# Shaping a nanobody against a triple tyrosine motif protein

The starting design is a 124-residue nanobody that rests its third antigen-binding loop, CDR3, and a few framework residues on the strands and loops of its target, a triple tyrosine motif-containing protein from Clostridium perfringens. Every structure and binding effect described here is computed, with nothing measured.

The target sequence, possibly a single domain: STVASLNVSGNKYVGSTLKMEATANPQTDTLYKLWVCDRSTDTWTVLSDWSSKNSIDYVPKKAGRYTFTVHVKHKNSSNVNEDDYKSMDVNVASPKSTVASLNVSGNKYVGSTLKMEATA

The starting nanobody: QVKLEESGGGSVQTGGSLRLTCAASGRTDSINAVGWFRQAPGKEREFVSGIRWSGRPLGYADSVKGRFTISRDNAKNTVDLQMNSLKPEDTAIYYCAALLGRTFLPDASYFMYWGQGTQVTVSS

Backbone model:
Amino acid sequence: STVASLNVSGNKYVGSTLKMEATANPQTDTLYKLWVCDRSTDTWTVLSDWSSKNSIDYVPKKAGRYTFTVHVKHKNSSNVNEDDYKSMDVNVASPKSTVASLNVSGNKYVGSTLKMEATA
Amino acid sequence: QVKLEESGGGSVQTGGSLRLTCAASGRTDSINAVGWFRQAPGKEREFVSGIRWSGRPLGYADSVKGRFTISRDNAKNTVDLQMNSLKPEDTAIYYCAALLGRTFLPDASYFMYWGQGTQVTVSS
């Protein structure tokens, strides 16, 4: 079997649900093994072991770069490992804060202290 | 891709010795560590021993400490497991596996590539 596609969808923020999906040739009779690596720790984790399941949800707990990898093989393959694989990187951000207001206060003349305040 | 092939299995009497070899080929520069695992009939696969690709041993299961020695020659793409003082409880299929990430844990789920296994049978 060969990998036809690998996609990761969803909002790329900590706590958001990402959906990892893969397709193969042939689509039928292909087994999938789904992996993710947290590149900040360089740690690989099996999300789904060898089965017909070609998609899974994943909720990242840390911001950073992640590598998603799919391994595929035909159900009749003599390979212990994959026939083919594909990887893609996803950057996961912390939830955004936006400036709601910005204020400067104090006397605005030379030598005075100004106070800068922001709210999110 | 990494390909792993085990050799050296067989049958031996209690108290005997065997030496298993795991030969790696393909993208061997991607290997961070190699582990030996074993699986007896009806049981889950269990960690036996691990070694960094650099040659530094990472540990042994309590049940094999003092009897098994893992080693690697840096000039070779092989990892050896010397098994001495074998017991019937050591009977299993032995697998080598490659870990590509830097974090070592004695858990099969962290190992990306596997060999086909070699049978070790220890008779009483």
């Amino acid at each position: 079997s060969t990998v036809a596609s690998l996609n990761v969808s969803g909002n790329k923020y900590v706590g958001s649900t990402l959906k990892m999906e893969a397709t193969a040739n042939p689509q039928t009779d292909t087994l999938y093994k789904l992996w993710v690596c947290d590149r900040s720790t360089d740690t690989w984790t099996v999300l789904s072991d060898w089965s017909s399941k070609n998609s899974i949800d994943y909720v990242p707990k840390k911001a950073g770069r992640y590598t998603f990898t799919v391994h595929v093989k035909h159900k009749n393959s003599s390979n212990v490992n994959e026939d083919d694989y594909k990887s893609m990187d996803v950057n996961v951000a912390s939830p955004k804060s936006t400036v709601a207001s910005l204020n400067v206060s104090g006397n605005k003349y030379v030598g005075s202290t100004l106070k800068m305040e922001a709210t999110a | 891709q990494v390909k792993l092939e085990e050799s050296g299995g067989g049958s031996v009497q209690t108290g005997g010795s065997l030496r298993l070899t795991c030969a790696a080929s393909g993208r061997t520069d991607s290997i961070n560590a190699v582990g030996w695992f074993r699986q007896a009939p009806g049981k889950e696969r269990e960690f036996v021993s691990g070694i960094r690709w650099s040659g530094r041993p990472l540990g042994y299961a309590d049940s094999v400490k003092g009897r098994f020695t893992i080693s690697r020659d840096n000039a070779k793409n092989t990892v050896d497991l010397q098994m001495n003082s074998l017991k019937p409880e050591d009977t299993a299929i032995y697998y080598c596996a490659a870990l590509l990430g830097r974090t070592f844990l004695p858990d099969a789920s962290y190992f990306m590539y596997w060999g086909q296994g070699t049978q070790v049978t220890v008779s009483s």

Numbering runs sequentially along each chain, without an antibody scheme. Early in CDR3, binder R102 and T103 hydrogen-bond to the target's T41–T43 stretch, and binder Y110 leans on target T43. Binder M112 sits against target W35, W44 and H71, while binder Y113 lies along target H71, N81 and E82. From the framework, Q1 reaches target E82 and Y85, W114 meets target N81, and Q116 meets target V80. All swaps are in the binder, each made on the best design so far, the incumbent.

## CDR3 and its surroundings

What happens when R102N, Y110F and Y113F come together? Computed binding falls sharply. The model cannot place this variant reliably, so its contacts are unknown. Phenylalanine lacks the hydroxyl that presumably bonds Y113 to target E82, but any of the swaps could contribute.

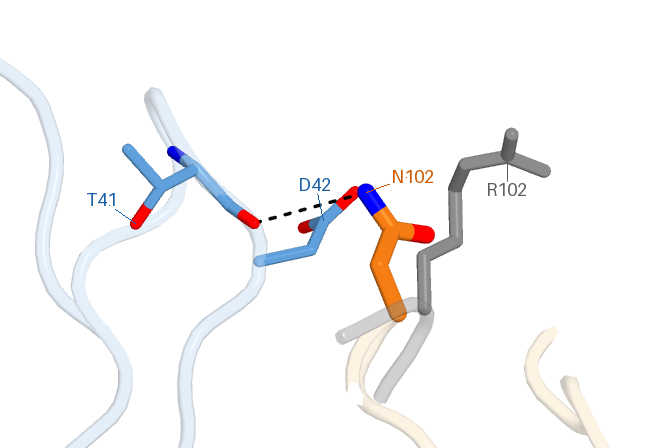
R102N near target T41 and D42, with the old side chain gray, the new one orange and target residues blue. The close-ups each come from a single predicted structure, whose polar contacts are dashed; the text goes by what most predictions agree on, which may be fewer bonds.

How do G101D and T103V fare? They are predicted to diminish binding, and no dependable pose emerges. Valine cannot reproduce threonine's hydrogen bonds to target T43 and the T41 backbone, and the new aspartate may repel nearby target D42.

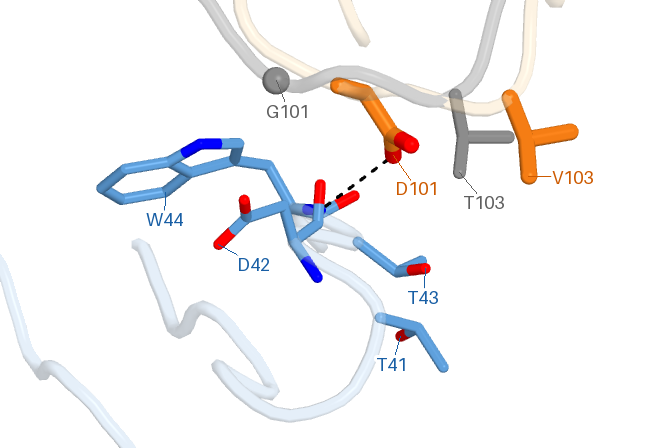
G101D and T103V beside target T41, D42, T43 and W44.

What about L58M, D107R and F111Y? Computed binding is about level, and the starting design stays. Positions 58 and 107 make no lasting target contact, and either ring at 111 only grazes target W35. Binder T103 loses its hydrogen bond to target T43 without evident net cost.

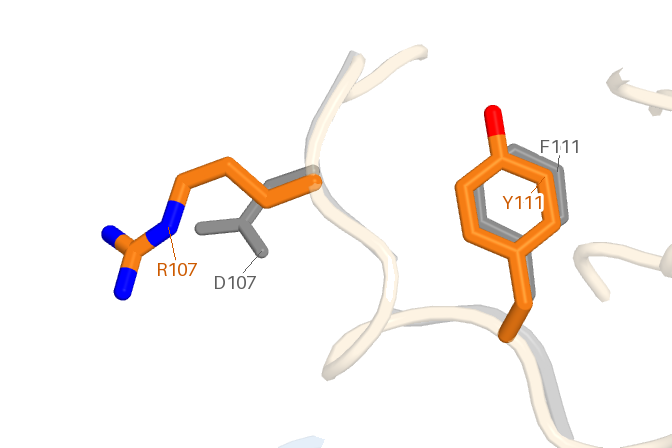
F111Y and D107R, with no target residue close enough to draw.

What does Y113H do alone? The variant is inferior by the score, and its placement is uncertain. Histidine's smaller ring may be unable to cover target H71 and N81 while bonding to E82, as tyrosine does.

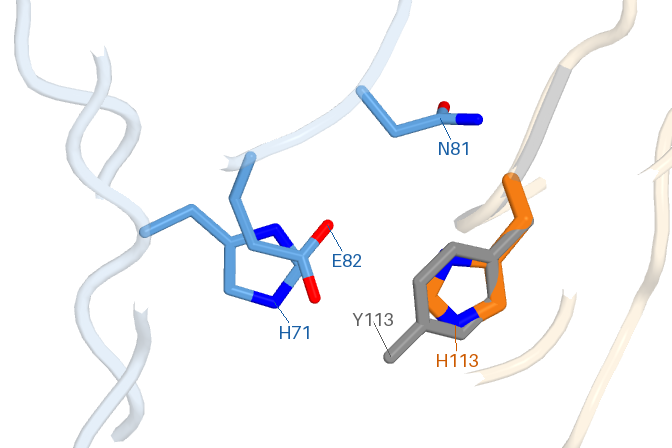
Y113H laid onto the incumbent's pose, near target H71, N81 and E82.

And if F111Y accompanies Y113T? Computed binding drops a long way, leaving no trustworthy pose. Since F111Y appears in an earlier neutral variant, suspicion falls on threonine, probably too short to replace tyrosine's contacts.

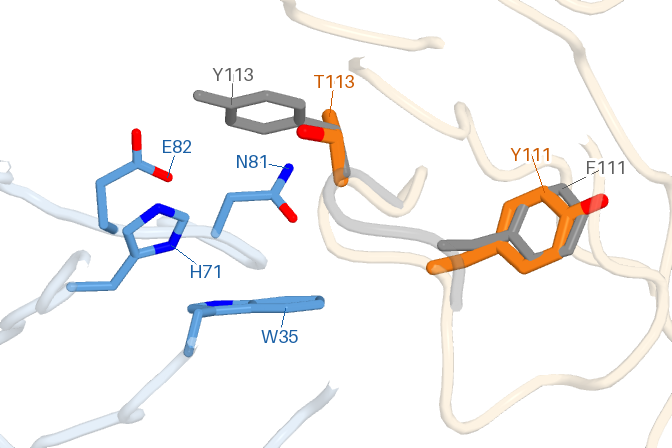
Y113T and F111Y overlaid on the incumbent's pose, with target W35, H71, N81 and E82.

What follows from the aromatic swaps L100F, R102F and M112W? Computed binding goes down, and the new contacts cannot be read. Flexible methionine fits against target W35, W44 and H71, where a rigid tryptophan might crowd, though its effect is not isolated.

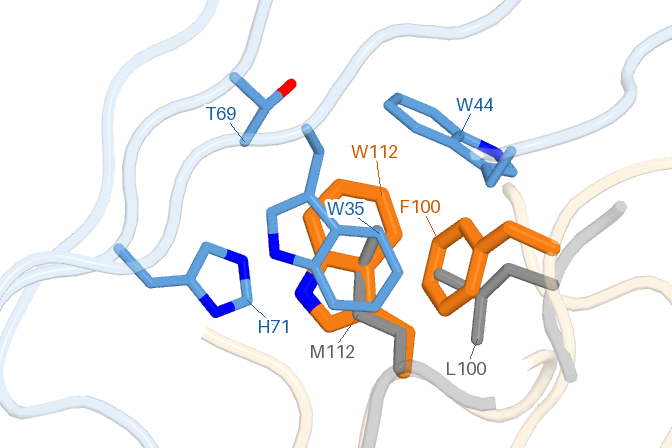
M112W and L100F with target W35, W44, T69 and H71.

How does R102I with Y110E compare? It is inferior by the score, with no settled pose. R102 bonds to target D42 through backbone atoms, which isoleucine also has. Charge is a plausible culprit, since the pair removes a positive charge near that aspartate and puts a negative one where tyrosine leans on target T43.

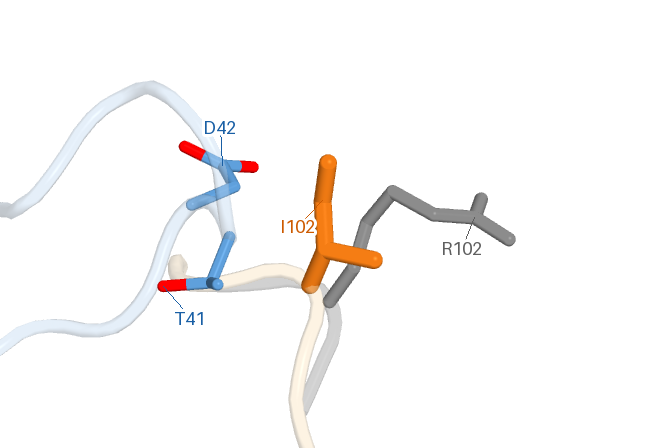
R102I laid onto the incumbent's pose, beside target T41 and D42.

## A position in CDR2

Does L58A make a difference? It is predicted to diminish binding, and the pose becomes uncertain. Leucine here has no lasting contact with the target, so the contacts do not explain the result.

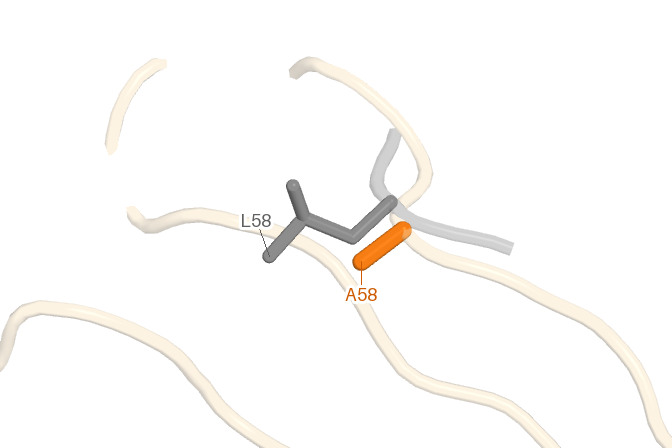
L58A, with no target residue within drawing distance.

## Across target W35, W44 and E82

Where do Y110M and Y113N lead? Computed binding declines, and the variant cannot be placed reliably. Losing both rings may cost packing against target T43 and around H71, but their shares cannot be separated.

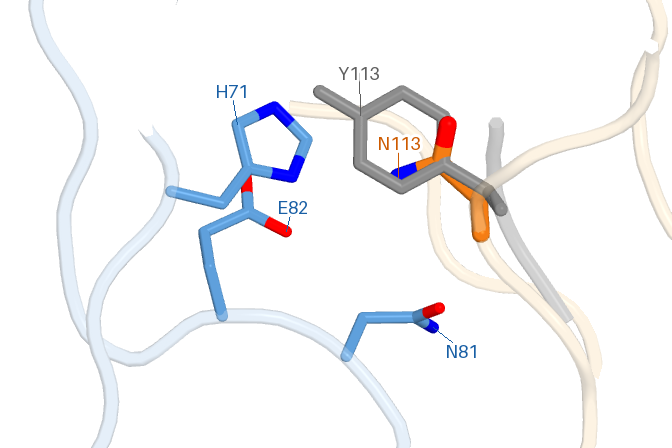
Y113N overlaid on the incumbent's pose, near target H71, N81 and E82.

What does L100F do by itself? Computed binding is essentially unchanged, so the starting design remains the incumbent. Phenylalanine, like leucine, only brushes target D42 and W44. This points to R102F or M112W as the likelier trouble in the earlier aromatic trio.

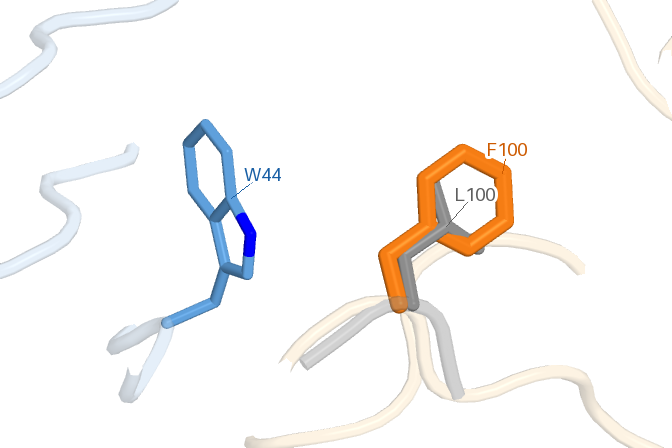
L100F beside target W44.

How about S109D, Y110I and M112L? The variant is inferior by the score and lacks a dependable pose. Branched side chains may fit poorly where tyrosine meets target T43 and methionine meets the target's tryptophans. Aspartate also brings charge near nonpolar target W35 and V46, which serine only skims.

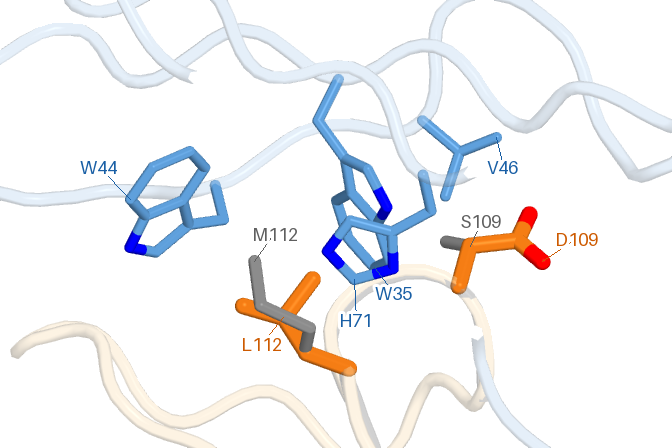
M112L and S109D laid onto the incumbent's pose, with target W35, W44, V46 and H71.

What comes of combining L100F, S109A and Y113R? Computed binding rises greatly, and this becomes the incumbent. Arginine gives up tyrosine's packing on target H71, keeps touching N81, and forms a salt bridge with E82 in place of a hydrogen bond. The backbone of binder A109 now bonds to target K33. Binder Y110 and W114 gain packing on target V46 and V80 respectively, while binder Q1 stops packing against E82. Because L100F is neutral alone, the charge pair and backbone bond are the likeliest contributors, though neither is isolated.

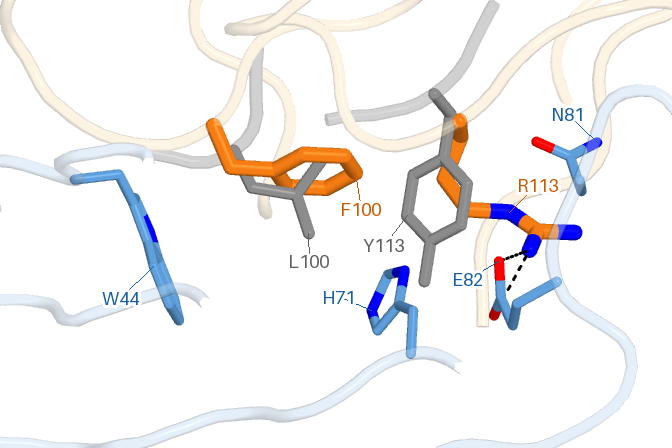
Y113R and L100F with target W44, H71, N81 and E82.

## Beyond the contact surface

What do L58T and L105Q do to this incumbent? They are predicted to boost binding, and both are carried forward. Each trades leucine for a polar side chain that may suit solvent exposure. Neither position holds a target contact before or after, so the interface offers no explanation.

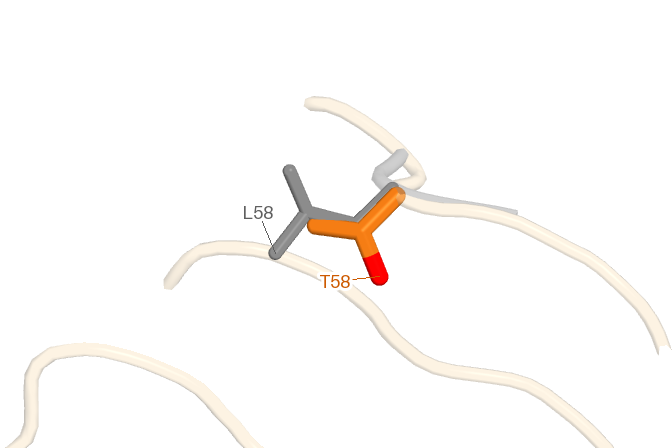
L58T, with no target residue near enough to show.

## Late CDR3, facing target K33 and E82

How does A109N fare alone? Computed binding falls steeply, and the pose is unresolved. Alanine's bond to target K33 uses its backbone, so a larger side chain may keep that backbone from approaching closely.

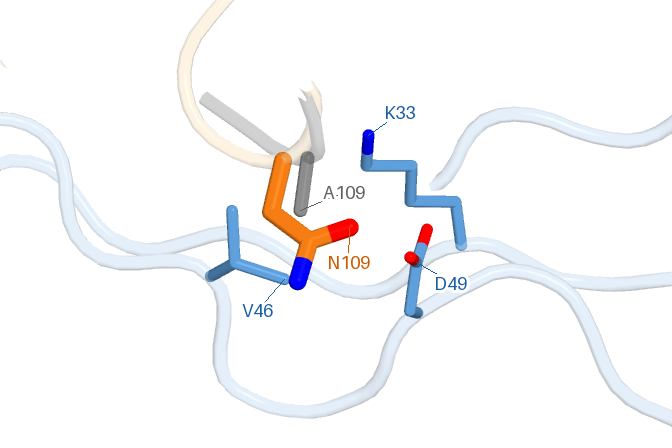
A109N overlaid on the incumbent's pose, near target K33, V46 and D49.

What if A108P is paired with R113Y? The result is far inferior by the score. Tyrosine recovers its old contacts, and binder Q1 packs against target Y85, but the E82 salt bridge disappears, as does binder W114's packing on target V80. Proline also loses alanine's faint touch on target K33. The missing charge pair is a likely cause, though proline may also constrain the loop.

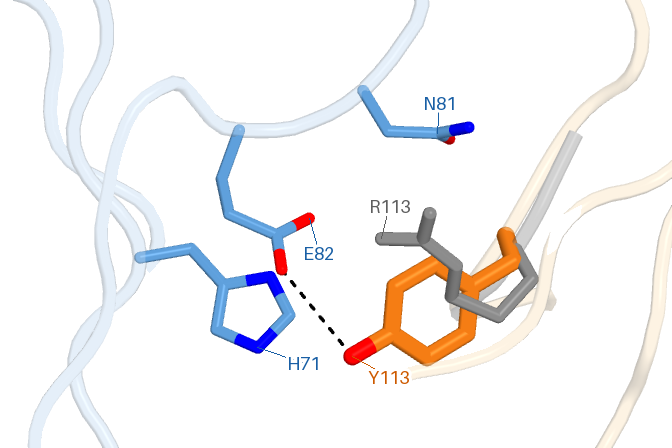
R113Y beside target H71, N81 and E82.

What is the effect of P106R? Computed binding goes up, and the swap joins the incumbent. Neither residue holds on to the target, but binder T103 gains a hydrogen bond to the backbone of target W44. Removing proline may let the loop settle differently, and positive charge may suit this acidic site.

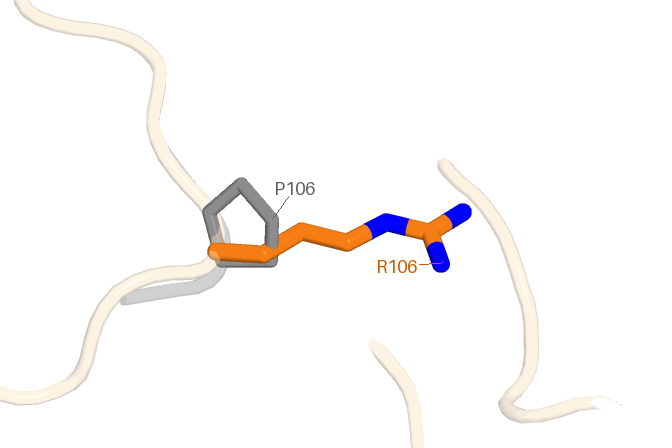
P106R, with no target residue in drawing range.

How do A108S, A109S and R113Y work out together? They are predicted to diminish binding greatly. Position 108 stays out of contact, while serine at 109 loses the bond to target K33 and merely grazes W35 and V46. Tyrosine again replaces the salt bridge with a hydrogen bond, and binder T103 loses its bond to target W44. These losses appear to outweigh the packing regained on target H71 and Y85.

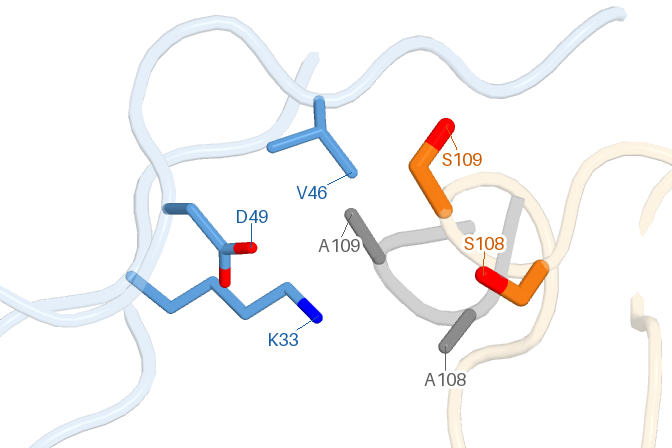
A109S and A108S near target K33, V46 and D49.

And R113H on its own? Computed binding goes far down, with no reliable pose. Histidine is shorter than arginine and mostly uncharged at neutral pH, so it probably cannot sustain the salt bridge to target E82.

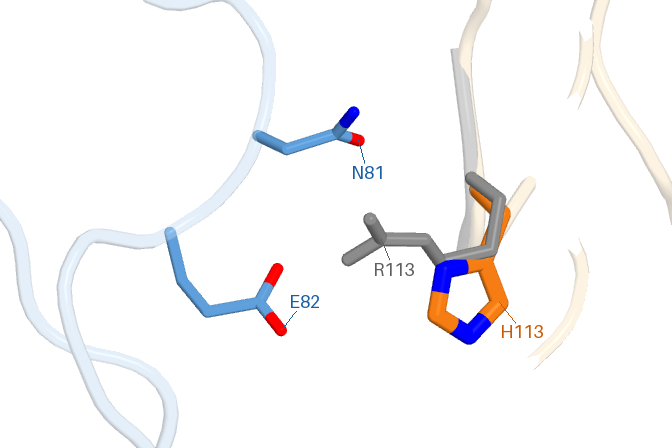
R113H beside target N81 and E82.

## The whole interface

The best design is the P106R variant, which also carries L58T, L100F, L105Q, S109A and Y113R. Its computed binding is far above that of the start, and its interface is predicted with confidence.

Its sequence: QVKLEESGGGSVQTGGSLRLTCAASGRTDSINAVGWFRQAPGKEREFVSGIRWSGRPTGYADSVKGRFTISRDNAKNTVDLQMNSLKPEDTAIYYCAALFGRTFQRDAAYFMRWGQGTQVTVSS

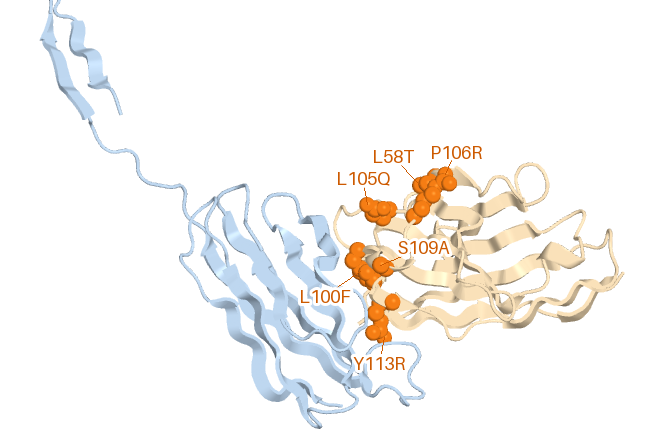
The final complex, with the target pale blue, the binder pale orange and side chains that differ from the start as orange spheres.

The predictions favor a long, positive side chain at binder position 113, with arginine pairing with target E82, and a small one at 109, with alanine's backbone bonding to target K33. They favor keeping flexible M112 against target W35, W44 and H71, aromatic Y110 on target T45 and V46, and R102 and T103 bonded to the backbones of target D42 and W44, although these positions are only ever changed alongside others. Framework W114 and Q116 complete the interface at the target's V80–N81 loop.

Away from the target, the predictions favor arginine at binder position 106 and the polar pair T58 and Q105. They disfavor alanine at 58, asparagine at 109 and histidine at 113. On the weaker evidence of combined swaps, they also argue against other uncharged residues at 113 and against adding acidic residues to CDR3.